# Side-chain swaps in a nanobody against a YCII-related protein

Our target is the YCII-related domain-containing protein from Propylenella binzhouense.

Target sequence: MEIPVAELDVEKERARRAAEGMRLYMVFMEPREGAGDRSAIRGEHFAFVNALEHSGRLVAGGPLVDEASGKVLGRGVFILRGASLGEVEAIMREEPFHRNGFRDIVVHAWRLAEGELLSLLRDREPEA

Starting nanobody, with both chains numbered sequentially as shown: EVQLVESGGGLVQAGGSLRLSCVASGITISTSTMAWYRQPPGNERDWVATILGSLTLYADSVKGRFTVSRDNAKNTLYLQMNSLEPEDTATYYCWDARHNIWGQGTLVTVSS

Structure prediction before any mutation:
Amino acid sequence: MEIPVAELDVEKERARRAAEGMRLYMVFMEPREGAGDRSAIRGEHFAFVNALEHSGRLVAGGPLVDEASGKVLGRGVFILRGASLGEVEAIMREEPFHRNGFRDIVVHAWRLAEGELLSLLRDREPEA
Amino acid sequence: EVQLVESGGGLVQAGGSLRLSCVASGITISTSTMAWYRQPPGNERDWVATILGSLTLYADSVKGRFTVSRDNAKNTLYLQMNSLEPEDTATYYCWDARHNIWGQGTLVTVSS
Repeated sequence: MEIPVAELDVEKERARRAAEGMRLYMVFMEPREGAGDRSAIRGEHFAFVNALEHSGRLVAGGPLVDEASGKVLGRGVFILRGASLGEVEAIMREEPFHRNGFRDIVVHAWRLAEGELLSLLRDREPEA
Repeated sequence: EVQLVESGGGLVQAGGSLRLSCVASGITISTSTMAWYRQPPGNERDWVATILGSLTLYADSVKGRFTVSRDNAKNTLYLQMNSLEPEDTATYYCWDARHNIWGQGTLVTVSS
């Protein structure tokens, strides 16, 4: 006999995962329409990413790729640690491509609630 | 001509303080991303701190002890180093990321 779906408290389980998940921030970066050559800012962008990584804030990052062409589209994703959405937004406001008008950013509070990455980060996370 | 010149290094006892300066000429640093790096004797160059806009970020090993700042009127980047430890002994370099220009470095020696 199958257990009826109505006996599963799916909404309660979803709420529990969101409350108990690791507090991270997902950052989407998109090139602005009509933006010019950004090669002059490339060094500052690398300095920004390096500082995030070596200060322990950058959990993951990378470009979005068009698989059909293999081209890097100027779009990217960061996954950051932070104390609050506001703190991460303030940090990303200073991102050199964004600050100089070449990219737009959106930051989302993200609860990492399941999956292999959660296990790996918890195994390596020193307790604050 | 674009040039970065560090100064303020020297010999200091553990627990002491130093303030390093990096004077820029030929460029304005107020809007540039600037960083401090250090190279311990016989080792590779390590990141110390970065300043961009109002944001400052630090390596874990110096967080709480070092403060990076800049004086736009003097076109100068500073690194205030407090509670110095022998492990802080290194040649310290400033770097302008926008122009990819390094200074020649200033030696800091922390004795036990």

All structures and binding effects here are computed estimates that only experiments could confirm.

## Thr33Val + Thr50Tyr

We begin with Thr33Val + Thr50Tyr, and the modelled interface is plausibly more stable than at the start. In the binder's CDR1, Val33 gives up threonine's side-chain hydrogen bond to target Glu44, but keeps the backbone hydrogen bond and the packing. In CDR2, Thr50 touches only target Ala51, while the longer Tyr50 also reaches target His54, resting against it and forming a hydrogen bond.

That reach may outweigh losses elsewhere, including the hydrogen bond from binder Tyr37 to target Asn50, though we cannot separate the swaps. Both go into our best design so far, which we'll call the reference.

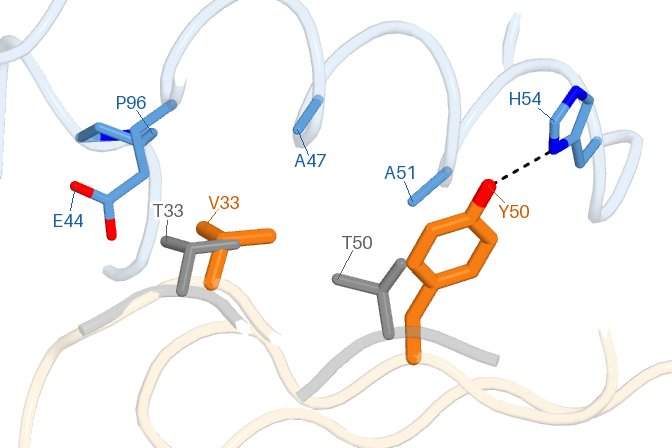
Thr33Val + Thr50Tyr, with old side chains in gray, new ones in orange, and target residues including Glu44, Ala51 and His54 in blue. Here and below, any dashes link polar atoms that lie close in one sampled model; some don't hold up in repeat predictions, and the text doesn't count them.

## Tyr50Lys + Leu55Ile

Here is the call for Tyr50Lys + Leu55Ile: predicted binding is sharply down. In the reference, these CDR2 residues lie on target helices, Tyr50 against Ala51 and His54, and Leu55 against Ile91. A flexible, charged lysine may be a poor substitute for the ring, but the variant cannot be placed reliably, so we have no new contacts to check.

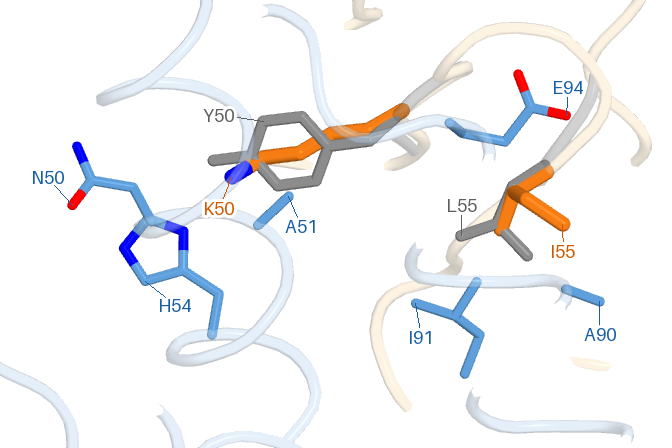
Tyr50Lys + Leu55Ile laid onto the reference pose, near target Ala51, His54 and Ile91.

## Ser54Tyr + Arg98Ser

Judged against the reference, the Ser54Tyr + Arg98Ser variant's predicted hold is far looser. The binder gives up Ser54, which hydrogen-bonds to target Glu94, and CDR3's Arg98, which forms a salt bridge with target Glu44. No dependable structure emerges, possibly because both acidic residues lose their partners at once.

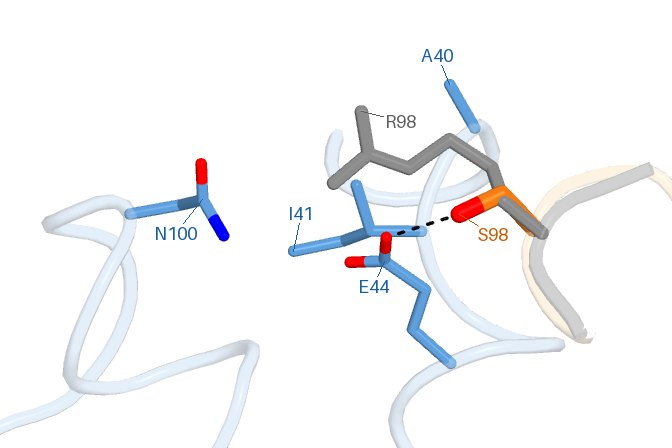
Arg98Ser beside target Ala40, Ile41, Glu44 and Asn100.

## Tyr50Val + Leu57Tyr

For modelled binding, Tyr50Val + Leu57Tyr is strongly detrimental. Valine is probably too short to reach target His54 as binder Tyr50 does. Meanwhile, a tyrosine may crowd the spot where binder Leu57 meets target Ala51, Ser55 and Arg57. With the variant's placement uncertain, both ideas remain inferences.

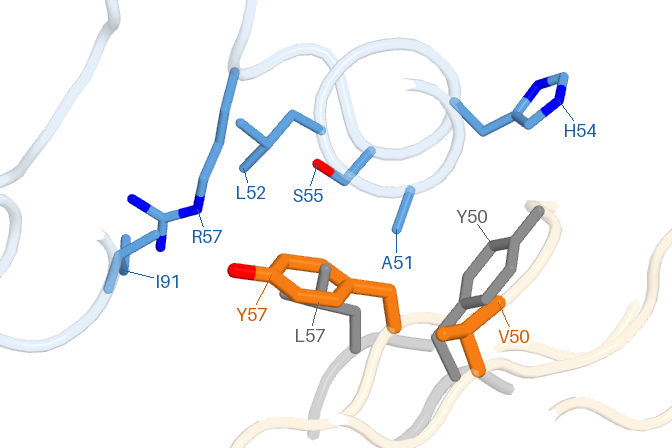
Tyr50Val + Leu57Tyr with target Ala51, His54, Ser55 and Arg57.

## Tyr50Val + Ala97Leu

Predicted engagement by the Tyr50Val + Ala97Leu variant wanes steeply, and no clear binding mode appears. Ala97 in the binder's CDR3 sits against target Glu44, where leucine may lack room. But this round shares Tyr50Val with the previous one, so we cannot tell whether Leu97 does any harm itself.

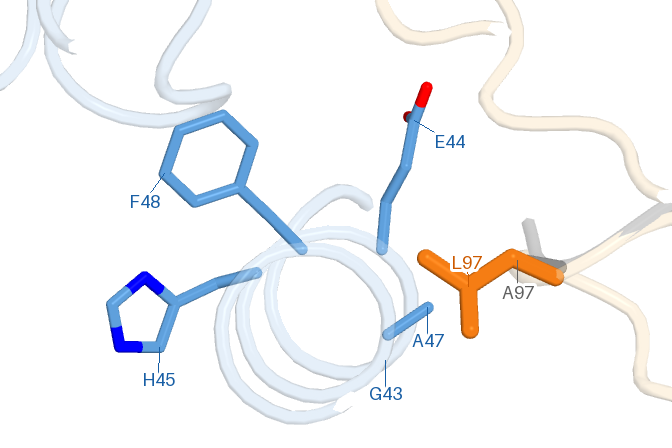
Ala97Leu laid onto the reference pose, near target Gly43, Glu44 and Ala47.

## Leu52Val + Arg98Lys

After Leu52Val + Arg98Lys, the computed interface is plausibly less stable. Here the binder shifts on the target. Its Leu52 lies against target Phe48 and Ala51 in the reference, whereas Val52 meets Glu94 and Arg99. Binder Lys98 still touches target Glu44 but makes no salt bridge, despite keeping the positive charge.

The hydrogen bonds from binder Tyr50 to target His54 and from binder Ser54 to target Glu94 also go. Even conservative swaps can rearrange an interface, and we keep neither.

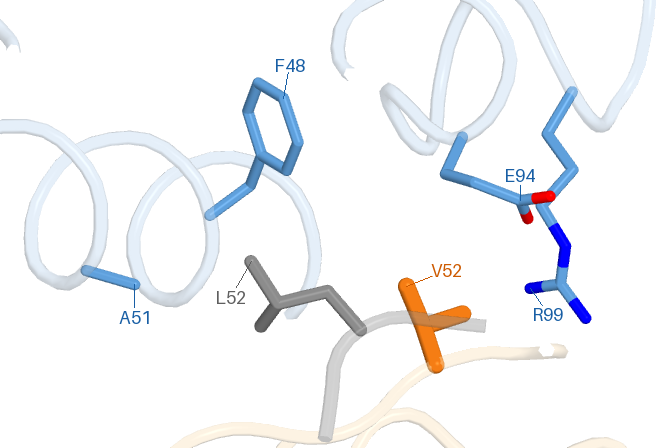
Leu52Val among target Phe48, Ala51, Glu94 and Arg99.

## Leu57Ala + Arg98Gly

The call for Leu57Ala + Arg98Gly is that expected binding is far down. Both swaps trim the binder: alanine offers little to target Ala51, Ser55 and Arg57, and glycine has no side chain to pair with target Glu44. That may be why the variant finds no convincing position.

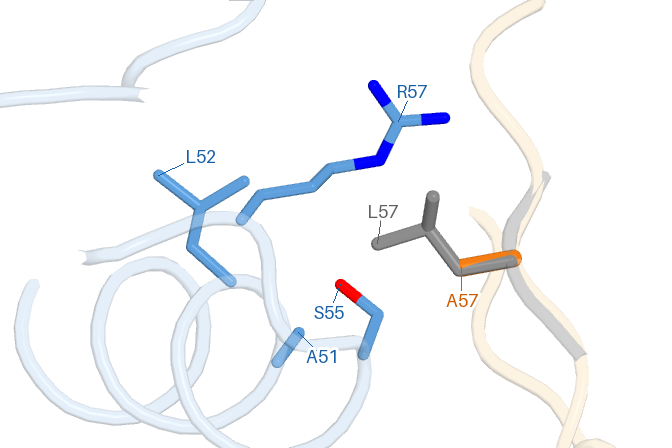
Leu57Ala laid onto the reference pose, facing target Ala51, Ser55 and Arg57.

## Tyr50Thr + Arg98Ile

Next to the reference, Tyr50Thr + Arg98Ile has a much looser modelled hold, with no trustworthy geometry. Binder position 50 returns to threonine, which misses target His54 in the starting design but still allows a defined complex. Suspicion therefore falls on the uncharged Ile98 opposite target Glu44, although this round doesn't isolate it.

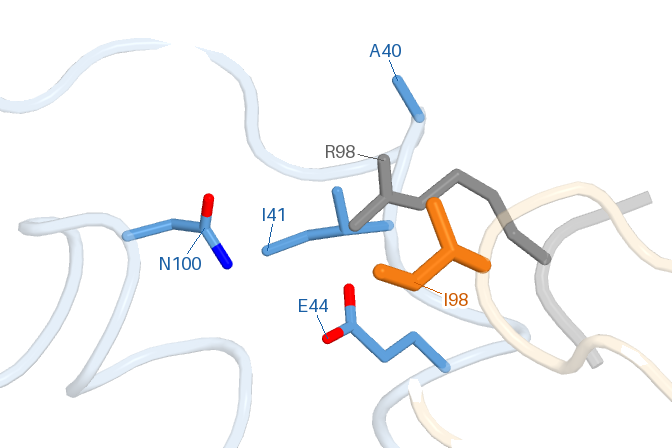
Arg98Ile alongside target Ala40, Ile41 and Glu44.

## Val33Gly + Leu57Asn

Val33Gly + Leu57Asn is predicted to be highly detrimental to binding. Glycine removes the binder side chain resting on target Glu44, and asparagine puts a polar amide where leucine covers target Ala51. Lost nonpolar packing is a reasonable guess, but the variant's contacts are too uncertain to read.

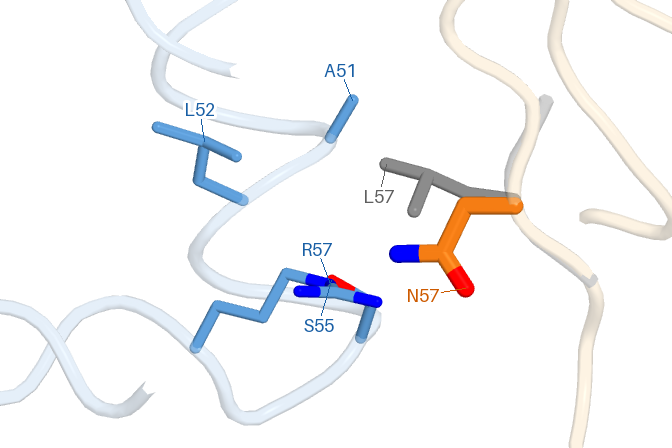
Leu57Asn laid onto the reference pose, by target Ala51, Ser55 and Arg57.

## Gly53Tyr + Tyr58Trp

With Gly53Tyr + Tyr58Trp, computed engagement of the target intensifies greatly. Gly53 in the binder's CDR2 only grazes target Glu94 and Arg99. Tyr53 spreads across target Glu94, Pro96 and Arg99, with a backbone hydrogen bond to Glu94 and a hydrogen bond to Asn100. Binder Leu55 gains a backbone hydrogen bond to Glu94 as well.

Proline and the carbon stems of long charged residues make good surfaces for an aromatic ring. Position 58 has no lasting target contact before or after, so Tyr53 is the likelier contributor, though an indirect effect of Trp58 remains possible. Both swaps enter the reference.

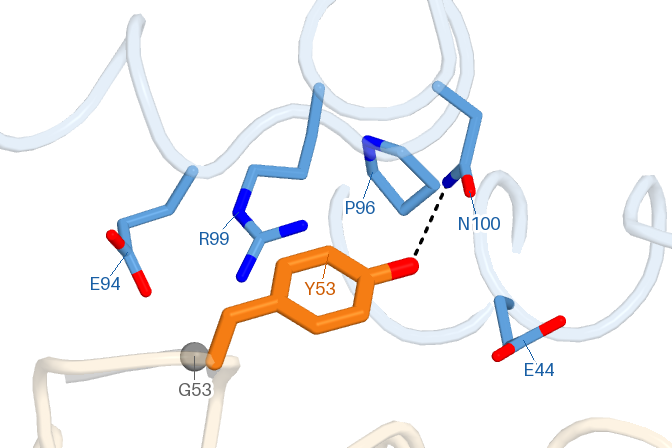
Gly53Tyr with target Glu94, Pro96, Arg99 and Asn100.

## Val33Glu + Tyr53Val

The predicted interface after Val33Glu + Tyr53Val is plausibly far less stable, and its arrangement is unresolved. Binder Val33 touches target Glu44, so a glutamate there would bring like charges together. Valine at 53 probably also covers much less of the surface around target Pro96.

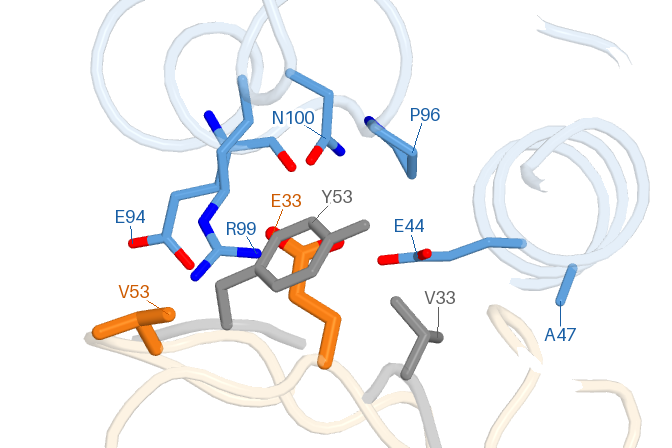
Val33Glu + Tyr53Val near target Glu44, Glu94, Pro96 and Arg99.

## Tyr50Trp + Tyr53Phe

For Tyr50Trp + Tyr53Phe, the call is that computed binding is steeply down. Both binder positions stay aromatic, yet no credible complex results. The tyrosines hydrogen-bond to target His54 and Asn100 respectively, so the missing hydroxyls may matter, as may tryptophan's bulk.

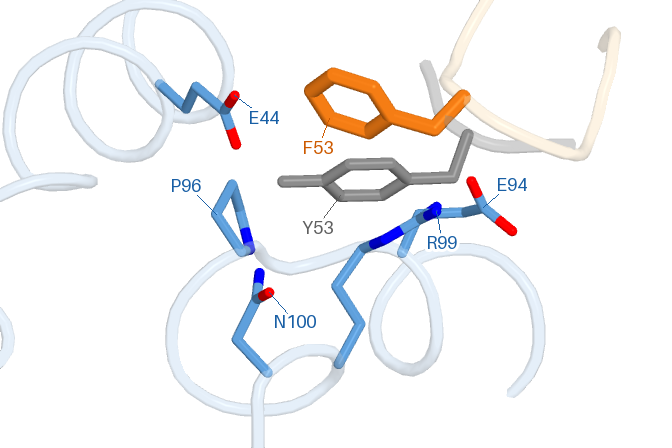
Tyr53Phe beside target Glu94, Pro96, Arg99 and Asn100.

## Ile29Leu + Tyr53Pro

Compared with the reference, the expected hold of Ile29Leu + Tyr53Pro is far looser. Ile29 in the binder's CDR1 has no consistent target contact. Proline at 53 removes the aromatic ring lying on target Pro96 and Arg99 and could distort CDR2, though we have no reliable structure to show it.

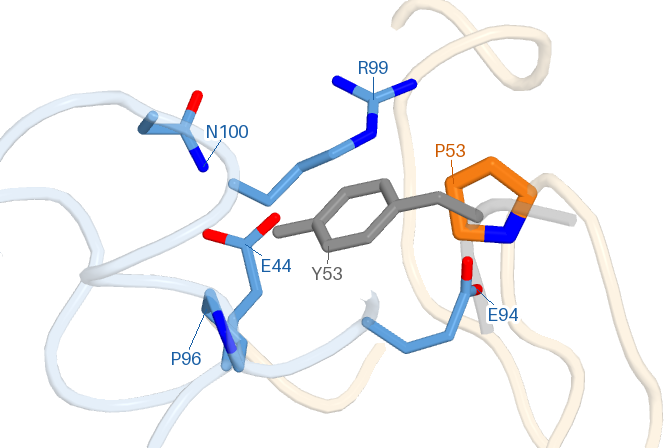
Tyr53Pro laid onto the reference pose, near target Glu94, Pro96 and Arg99.

## Val33Arg + Tyr50Ser

For predicted binding, Val33Arg + Tyr50Ser is severely detrimental. You might expect arginine to suit target Glu44, but it may not fit in valine's space. Serine, meanwhile, is unlikely to span target Asn50, Ala51 and His54 as binder Tyr50 does. Without a settled placement, we cannot choose between these explanations.

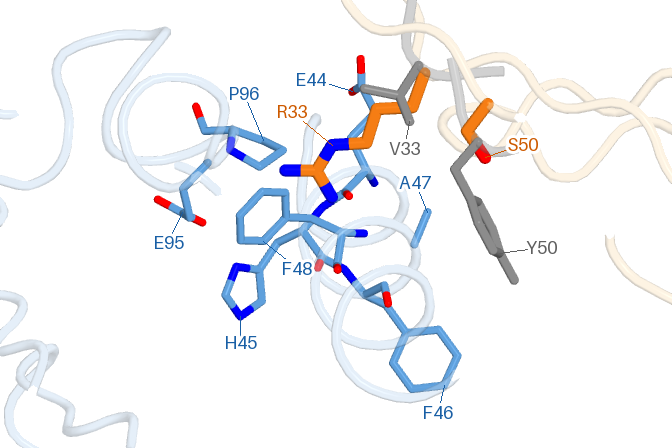
Val33Arg + Tyr50Ser laid onto the reference pose, with target Glu44, Ala47 and Phe48.

## Tyr53Phe + Arg98Leu

Modelled engagement by the Tyr53Phe + Arg98Leu variant wanes sharply, and this time we can inspect the contacts. Binder Phe53 still covers target Glu94, Pro96 and Arg99, but the hydrogen bonds to Glu94 and Asn100 are gone. Binder Leu98 touches target Gly43 and Glu44 without a salt bridge. Since packing survives at both positions, the polar interactions seem important, in shares we cannot assign.

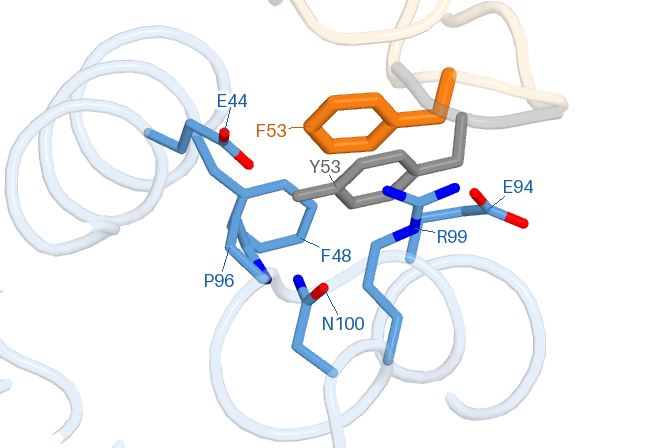
Tyr53Phe among target Phe48, Glu94, Pro96, Arg99 and Asn100.

## Ser32His + Leu52Tyr

After Ser32His + Leu52Tyr, the modelled interface is plausibly more stable. Binder His32, like the serine before it, only brushes target Glu44. Where binder Leu52 touches target Phe48 and Glu94, Tyr52 lies across Glu94, Pro96 and Arg99 and hydrogen-bonds to Asn100, taking over much of Tyr53's role.

Binder Val33 regains a backbone hydrogen bond to target Glu44, while binder Tyr50 leaves target Asn50 and His54 and picks up Ala47. The His54 hydrogen bond therefore looks dispensable. The contacts point to Tyr52 more than His32, but the swaps come together and both are kept.

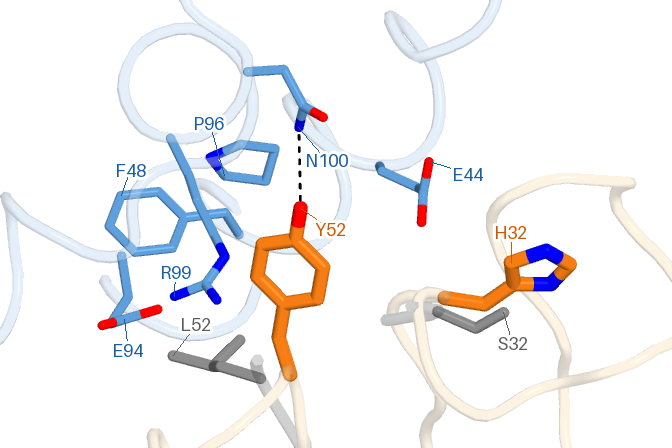
Ser32His + Leu52Tyr with target Glu44, Phe48, Glu94, Pro96, Arg99 and Asn100.

## What this target wants from a binder

The best design carries Ser32His + Thr33Val + Thr50Tyr + Leu52Tyr + Gly53Tyr + Tyr58Trp. Its predicted binding is far better than the starting nanobody's, and its interface is modelled with confidence.

Final sequence: EVQLVESGGGLVQAGGSLRLSCVASGITISTHVMAWYRQPPGNERDWVAYIYYSLTLWADSVKGRFTVSRDNAKNTLYLQMNSLEPEDTATYYCWDARHNIWGQGTLVTVSS

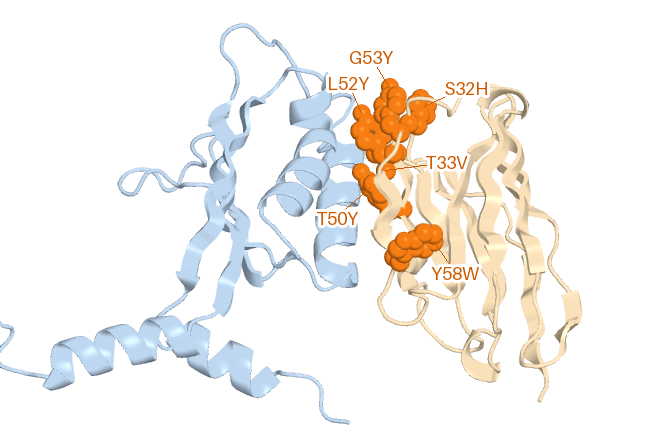
The whole final complex, with the target in pale blue, the binder in pale orange, and side chains that differ from the start as orange spheres.

Around target Glu44, the predictions favor an arginine at binder position 98, which forms the salt bridge and also touches target Ile41. Compact binder residues, Val33 and Ala97, sit against the same glutamate.

Along the target helix from Ala47 to Ser55, they favor aromatic and nonpolar cover from binder Trp47, Tyr50, Leu57 and Trp95, with Leu55 bridging target Phe48, Ile91 and Glu94. At target Glu94, Pro96, Arg99 and Asn100, they favor tyrosines at binder positions 52 and 53. In the final design, Tyr52 supplies broad packing and the hydrogen bond, while Tyr53 rests on Arg99.

The predictions argue against replacing binder Arg98, even with lysine, exchanging Tyr50, Tyr53 or Leu57, or putting glycine or a charge at position 33. Each warning comes from paired swaps, so it is firmer for the pair than for either residue alone.